The target is an endonuclease, or possibly one domain of it, from a bacterium of the phylum Bacteroidota.

Target sequence: MGKNGYVYIVSNTHRTMFYIGVTSDLESRAYQHENGLMKGFSKKYNCVDLIYYEVFNHIEPAIAREKVLKKWKREWKERIILEMNPEMRRLNDEVFRFN

The binder is a nanobody, numbered sequentially along its chain, as is the target.

Starting design: QVQLQESGGGLVQAGGSLRLSCAASGSFSYNGTIGWYRQAPGKEREFVAGITLLGGTNYADSVKGRFTISRDNAKNTVYLQMNSLKPEDTAVYYCAVRVLILGGPDTPPQPPIDYWGQGTQVTVSS

This is the structural model for those sequences.
Amino acid sequence: MGKNGYVYIVSNTHRTMFYIGVTSDLESRAYQHENGLMKGFSKKYNCVDLIYYEVFNHIEPAIAREKVLKKWKREWKERIILEMNPEMRRLNDEVFRFN
Amino acid sequence: QVQLQESGGGLVQAGGSLRLSCAASGSFSYNGTIGWYRQAPGKEREFVAGITLLGGTNYADSVKGRFTISRDNAKNTVYLQMNSLKPEDTAVYYCAVRVLILGGPDTPPQPPIDYWGQGTQVTVSS
């Protein structure tokens, strides 16, 4: 089986900003966000809470999916987030716990 | 295409234990959640237990405290440990994943759909 790809959404404390990313290593990427090791938008707006993710069995479909989500209006992004995580709770501790 | 293979079913006396396995393979996109469902003859399929990629679990009330779902990411396998089995637990047990309907930039999100394994029979005798 090939290496998985992950599309994910991180958000600020008040859930007013969503940052969409893609990675081959969700645990490592979530660590980078939480510890301020990312550059650009997510660091500028303190988007450190992982609130959503999708799993793909290859990185290329995940990259394509990321591009789609980045074009979606907020309402559509909220719909998929709420399907998985109705309270928009931080998922970061669960990711780190599986280290 | 996702492929789900259940195993571990069989005949067991009441009070006994079984461990079901669900091995996931193939090409797929999903939300990381794998679930167990069961269907007894003449009844509707019902949820038993689910586990997320991150290890969050959820159980039907009828099995809480007796069944434990777990995940071995190295083997890409989910397990259902069933203890203190009762005749009422007799059913075909299915594992399932929720497969994403991805759509495009101009298509509103669709709910995911369930993809099912073939099932494994569990029979609990009195």

The site spans the target's strand residues Y6 and Y53 to F56, a helical face from R65 to E83, and the tail around V95. The nanobody's CDR1 and CDR2 loops lie against the strands, while CDR3 reaches the helices. Every structure and every conclusion about binding here comes from computational prediction, not measurement.

## Trial 1: positions 104 and 109

Carrying G to R at position 104 and P to I at position 109, the binder is predicted to interact far more weakly than the starting design. In CDR3, G104 makes a backbone hydrogen bond to the target's W72, and P109 rests on W72, W76, R79 and I80. The variant has no reliable placement, so neither replacement can be singled out. Both are dropped.

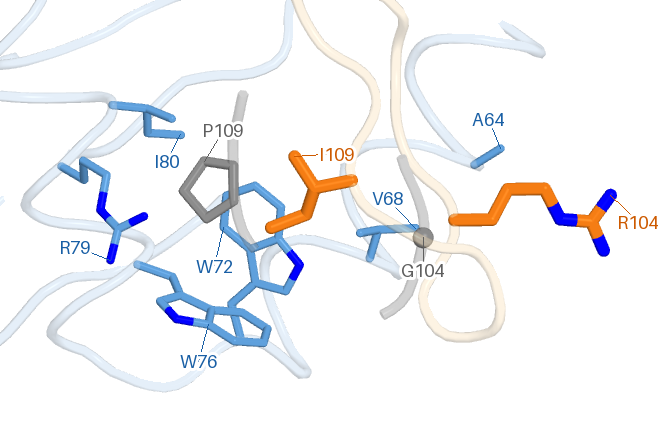
Positions 104 (G to R) and 109 (P to I), overlaid on the earlier pose near target W72 and W76, with old side chains gray, new ones orange and target residues blue. Dashes in these pictures mark polar contacts in a single prediction; the discussion ignores those that don't recur across predictions.

## Trial 2: position 53

With L to V at position 53, the binder is predicted to perform better than the starting design. This CDR2 leucine packs against the target's Y6 and Y53. Valine keeps both and adds L26 and V55, while the binder's G32 gains a backbone hydrogen bond to target Y53. A shorter hydrophobic side chain probably lets the loop settle more snugly. This becomes the best design so far.

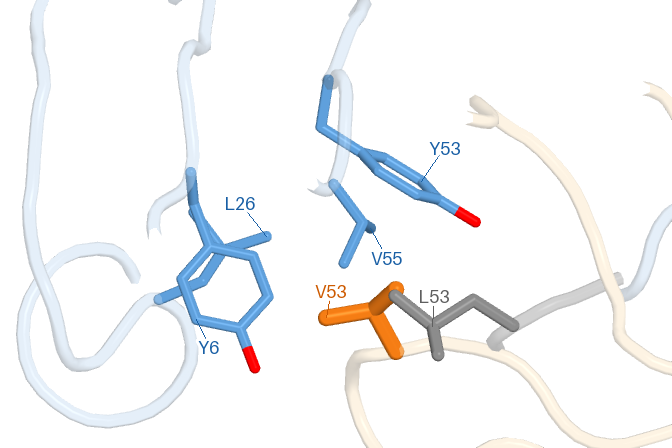
L to V at position 53, with target Y6, L26, Y53 and V55.

## Trial 3: position 102

Computationally, the binder carrying L to P at position 102 compares unfavorably with the best design so far. The CDR3 leucine lies against the target's F56 and R65, whereas proline finds no lasting contact, and several CDR1 contacts also disappear. Proline's short ring probably lacks the reach and constrains the backbone. Leucine stays.

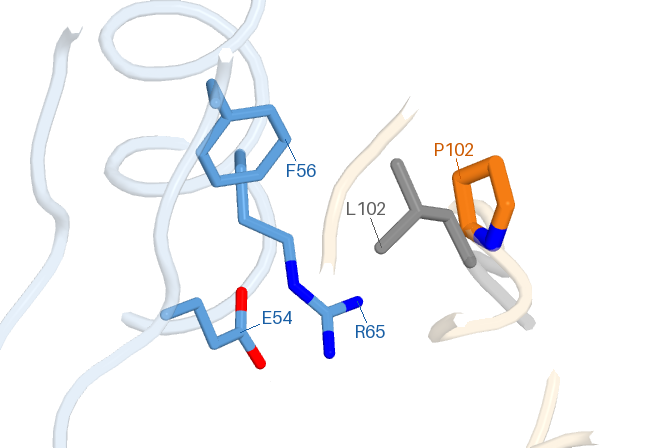
L to P at position 102, with target E54, F56 and R65.

## Trial 4: positions 55 and 109

Carrying G to I at position 55 and P to Y at position 109, the binder forms a much weaker predicted interaction than the best design so far. In CDR2, glycine only grazes the target's E27, while isoleucine meets F96 and R97 in a shifted pose. Y109 hydrogen-bonds to target E83 but gives up proline's contacts with W72 and W76. Proline rings stack well on tryptophan, so that loss may matter, although the shift could too. Neither replacement is kept.

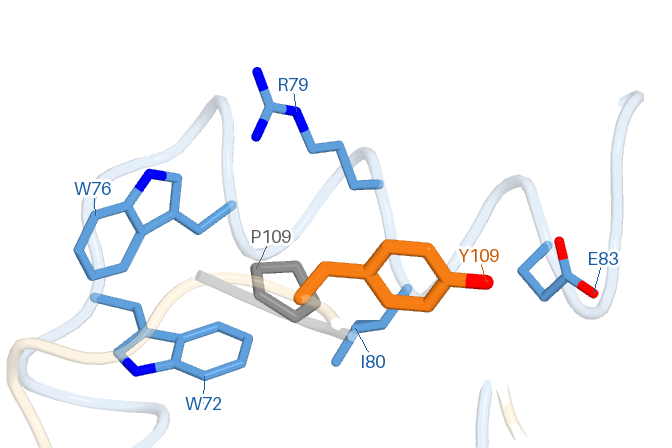
P to Y at position 109, with target W72, W76, R79, I80 and E83.

## Trial 5: positions 32 and 102

The form with G to V at position 32 and L to Y at position 102 is predicted to perform far worse than the best design so far. Y102 preserves the packing on target F56 and R65 and adds a hydrogen bond to E54. V32, in CDR1, loses glycine's backbone bond to target Y53. Branched valine may restrict a backbone that needs glycine's freedom, but the pairing leaves this unproven. Both are discarded.

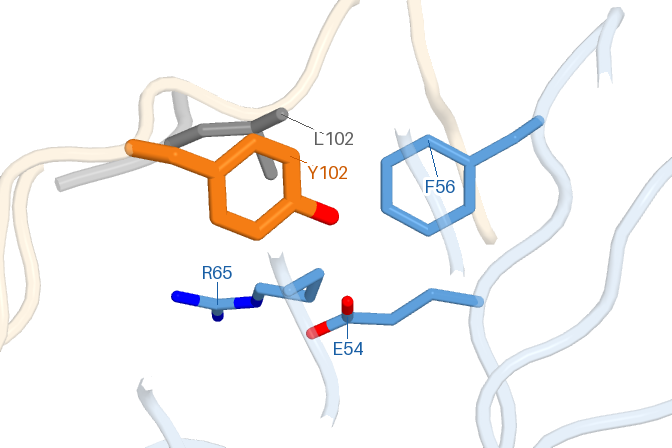
L to Y at position 102, with target E54, F56 and R65.

## Trial 6: positions 53 and 104

In the model, V to I at position 53 with G to Y at position 104 binds comparably to the best design so far. Isoleucine holds the target's Y53 and V55 but loses Y6 and L26. Y104 retains the bond to target W72, which uses the backbone and so need not depend on glycine. The pair is not adopted.

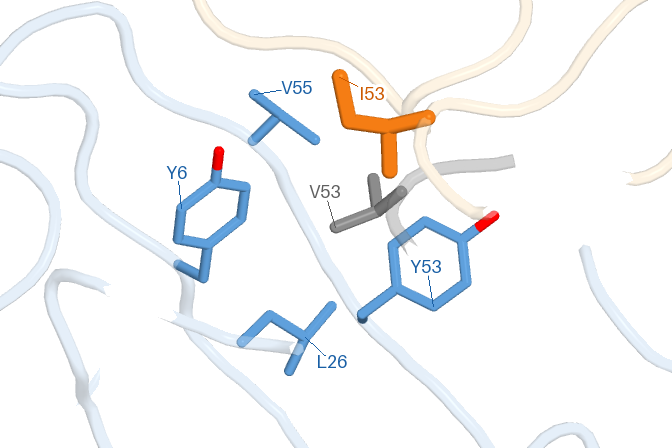
V to I at position 53, with target Y6, L26, Y53 and V55.

## Trial 7: position 106

Carrying D to M at position 106, the binder is expected to interact far more weakly than the best design so far. Either side chain at this CDR3 position only brushes the target's W76, and the binder's G32 loses its bond to target Y53. These contacts do not explain so large a drop. Aspartate, which often stabilizes turns, may help shape the loop, and it stays.

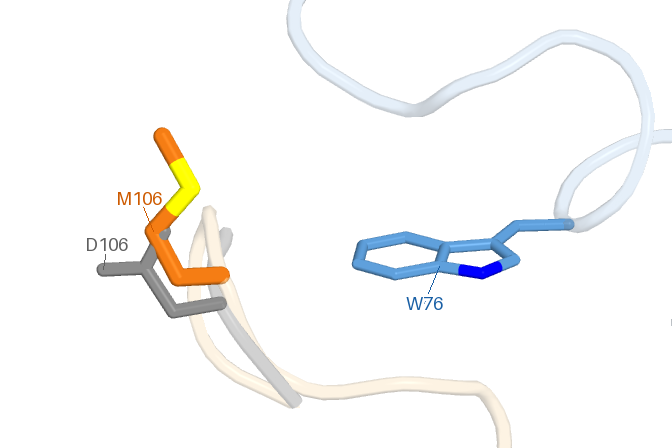
D to M at position 106, with target W76.

## Trial 8: position 52

With T to L at position 52, predicted performance is worse than that of the best design so far. This CDR2 threonine packs on the target's V95, whereas leucine meets M84 and L91 as the pose shifts. The binder's L54 gains contact with target Y53, but its T33 and Y37 lose their hold on target F96 and F98. The new packing apparently fails to repay what is lost, and threonine remains.

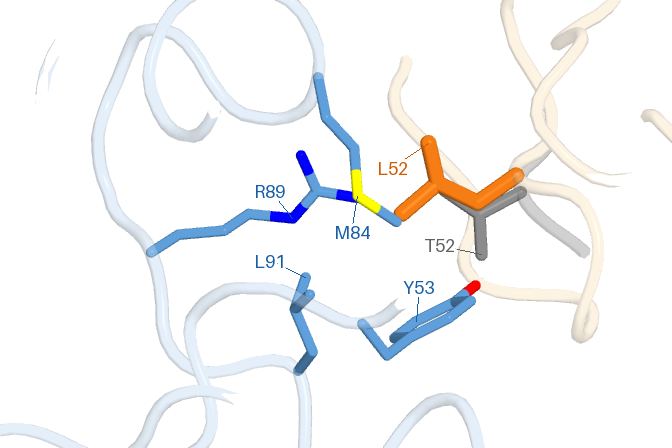
T to L at position 52, the old binder overlaid on the new pose, with target Y53, M84, R89 and L91.

## Trial 9: positions 28 and 54

Computationally, F to Y at position 28 with L to G at position 54 compares very unfavorably with the best design so far. F28, in CDR1, only skims the target's V55 to N57, but L54, in CDR2, packs against L26, E27, L50 and N92. The variant cannot be placed with confidence. Removing the leucine side chain is the likelier cause, though it is not tested alone. Neither replacement is retained.

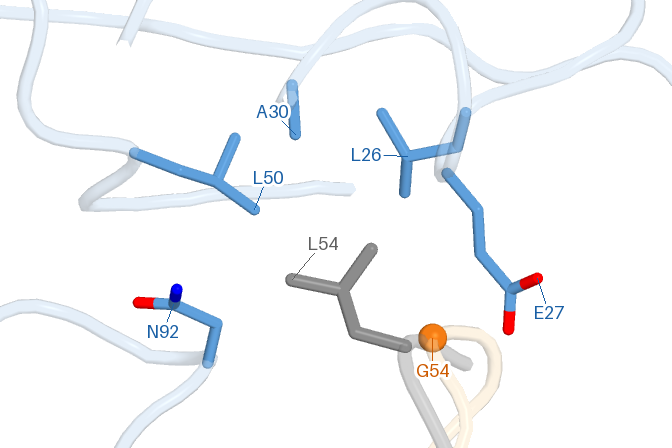
L to G at position 54, overlaid on the earlier pose, with target L26, E27, A30, L50 and N92.

## Trial 10: position 108

Carrying P to D at position 108, the binder forms a predicted interaction that matches the best design so far. Like proline, this CDR3 aspartate packs on the target's W76, and it adds a hydrogen bond there and a salt bridge with R79. Other contacts come and go across the loops. Charged pairs must shed water to form, which may offset their benefit. Proline is kept.

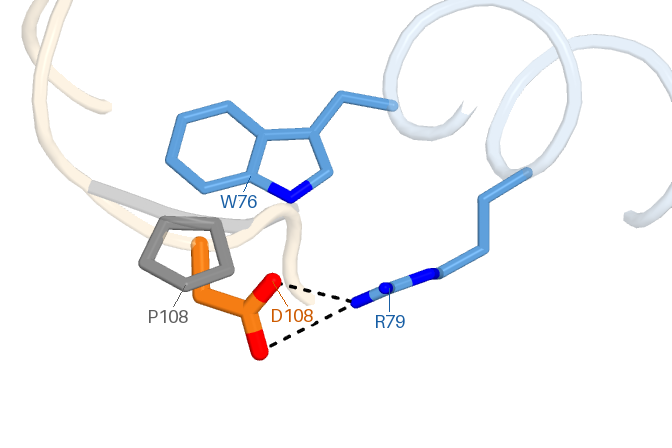
P to D at position 108, with target W76 and R79.

## Trial 11: positions 28 and 107

The form with F to Q at position 28 and T to M at position 107 is predicted to perform much worse than the best design so far. Both positions are peripheral before and after, 28 near the target's N57 and 107 near W72 and W76. The binder's L54 loses target L50 and N92, but the local contacts offer no clear explanation. Both replacements are dropped.

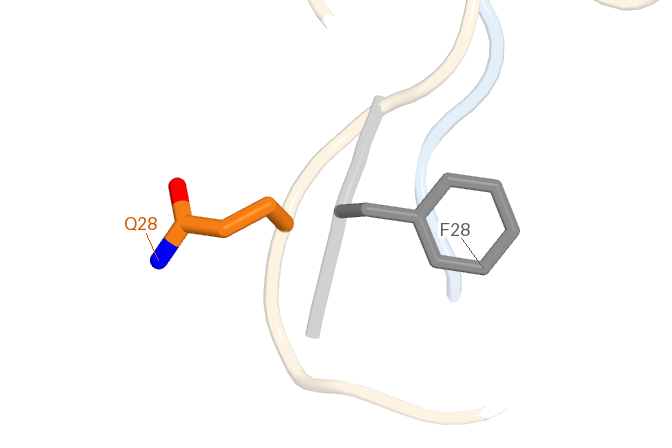
F to Q at position 28, with no target residue near enough to draw.

## Trial 12: positions 26 and 32

In the model, G to S at position 26 with G to R at position 32 binds very unfavorably compared with the best design so far. These CDR1 glycines make backbone hydrogen bonds to the target's N57 and Y53, respectively, and neither new residue keeps a stable contact. The pose shifts, and the binder's Y30 loses its backbone pairing with target V55. Side chains here may pull CDR1 off the strand. The glycines stay.

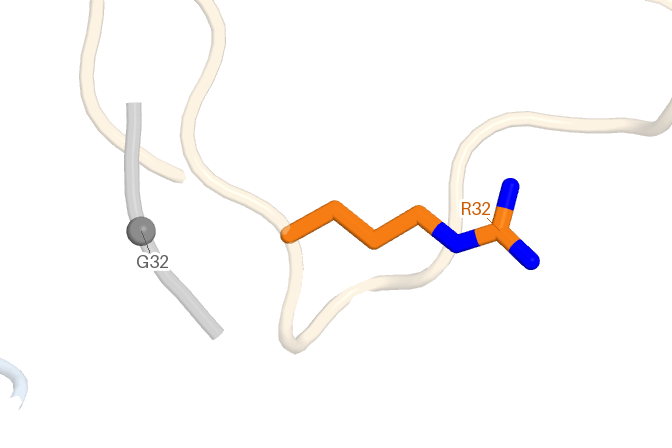
G to R at position 32, the old binder overlaid on the new pose, with no target residue near enough to draw.

## Trial 13: positions 52 and 54

Carrying T to W at position 52 and L to F at position 54, the binder is predicted to match the best design so far. The pose shifts, and W52 loses threonine's contact with target V95. F54 keeps target L26 and trades leucine's other partners for Y6, Y53 and V95. Its aromatic packing may compensate for the loss at 52. The pair is not carried forward.

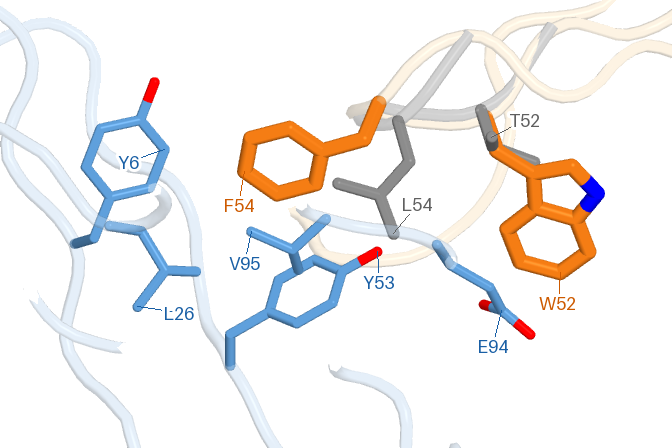
T to W at position 52 and L to F at position 54, the old binder overlaid on the new pose, with target Y6, L26, Y53, E94 and V95.

## Trial 14: positions 53 and 103

With V to I at position 53 and G to S at position 103, predicted performance is worse than that of the best design so far. Isoleucine keeps the target's Y6, Y53 and V55 but misses L26. In CDR3, serine, like glycine, stays at the fringe of target R65 and V68. Since isoleucine was tolerated in trial 6, suspicion falls on serine, though the contacts show no cause. Neither is kept.

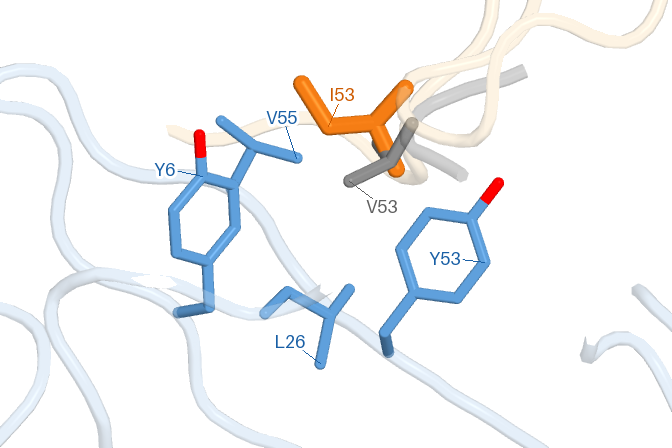
V to I at position 53, with target Y6, L26, Y53 and V55.

## Trial 15: position 56

Computationally, the binder carrying G to D at position 56 binds comparably to the best design so far. This CDR2 glycine hardly reaches the target's V95, whereas aspartate packs on E94. The binder's F28 gains backbone bonds to target N57, while residues 31 to 33 lose contacts. Repulsion from the target's acidic D93 and E94 may cancel any gain. The replacement is not adopted.

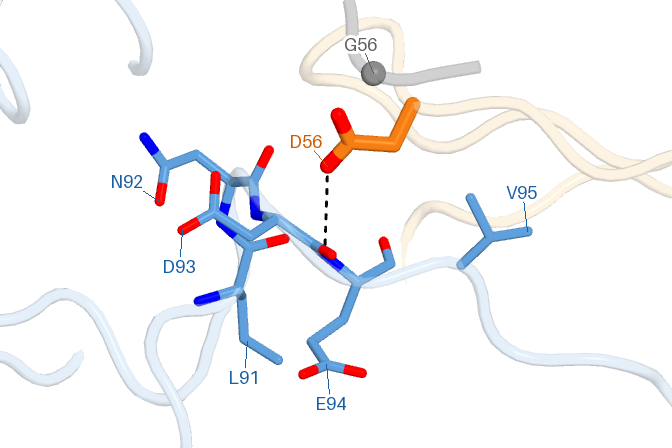
G to D at position 56, with target residues L91 to V95.

## Trial 16: positions 33 and 56

Carrying T to R at position 33 and G to N at position 56, the binder forms a stronger predicted interaction than the best design so far. In CDR1, threonine packs on the target's F96 and bonds to its backbone. Arginine keeps the packing, reaches M84, bonds to that backbone instead, and forms a salt bridge with E94. N56 packs on target D93 and E94 and bonds to the E94 backbone, while the binder's N58 gains a bond to the F96 backbone. A positive charge and a neutral amide plausibly suit this acidic stretch, though their contributions cannot be separated. Both are kept.

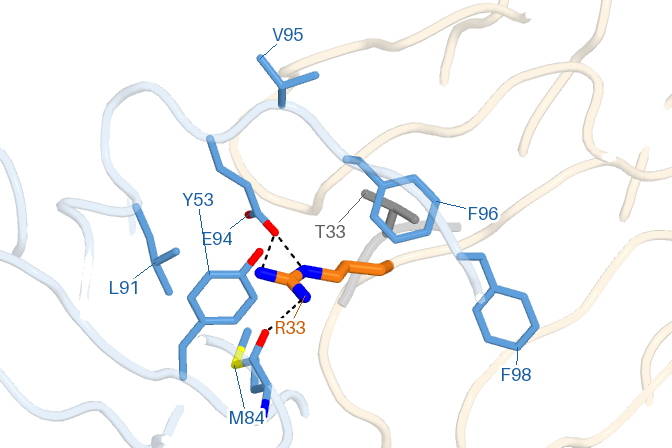
T to R at position 33, with target Y53, M84, L91, E94, V95, F96 and F98.

## What the target wants

The best design overall combines V53, R33 and N56. It is predicted to bind far better than the starting design, with moderate confidence in the modelled interface.

Final design: QVQLQESGGGLVQAGGSLRLSCAASGSFSYNGRIGWYRQAPGKEREFVAGITVLGNTNYADSVKGRFTISRDNAKNTVYLQMNSLKPEDTAVYYCAVRVLILGGPDTPPQPPIDYWGQGTQVTVSS

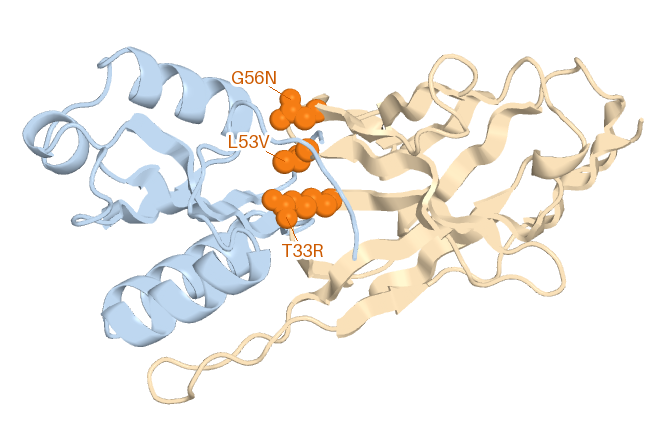
The final complex, with the target pale blue, the binder pale orange and the changed side chains as orange spheres.

Along the target's strands, the predictions favor CDR1 backbone bonds from binder positions 26, 28 and 30 to target V55 and N57. They also favor a compact valine at binder position 53, against target Y6, Y53 and V55, with a substantial hydrophobic side chain at 54. At the acidic tail, they favor the binder's R33 and N56 together. CDR3 carries the rest, with L102 on target F56 and R65, P109 against W72 and W76, and R98 paired with E83.

The predictions argue against proline at binder position 102, leucine at 52 and methionine at 106. Less certainly, because the replacements came in pairs, they discourage replacing the binder's G32, F28 or P109, or reducing L54 to glycine. Extra contacts alone are not enough, as aspartate at 56 or 108 adds them without improving predicted binding.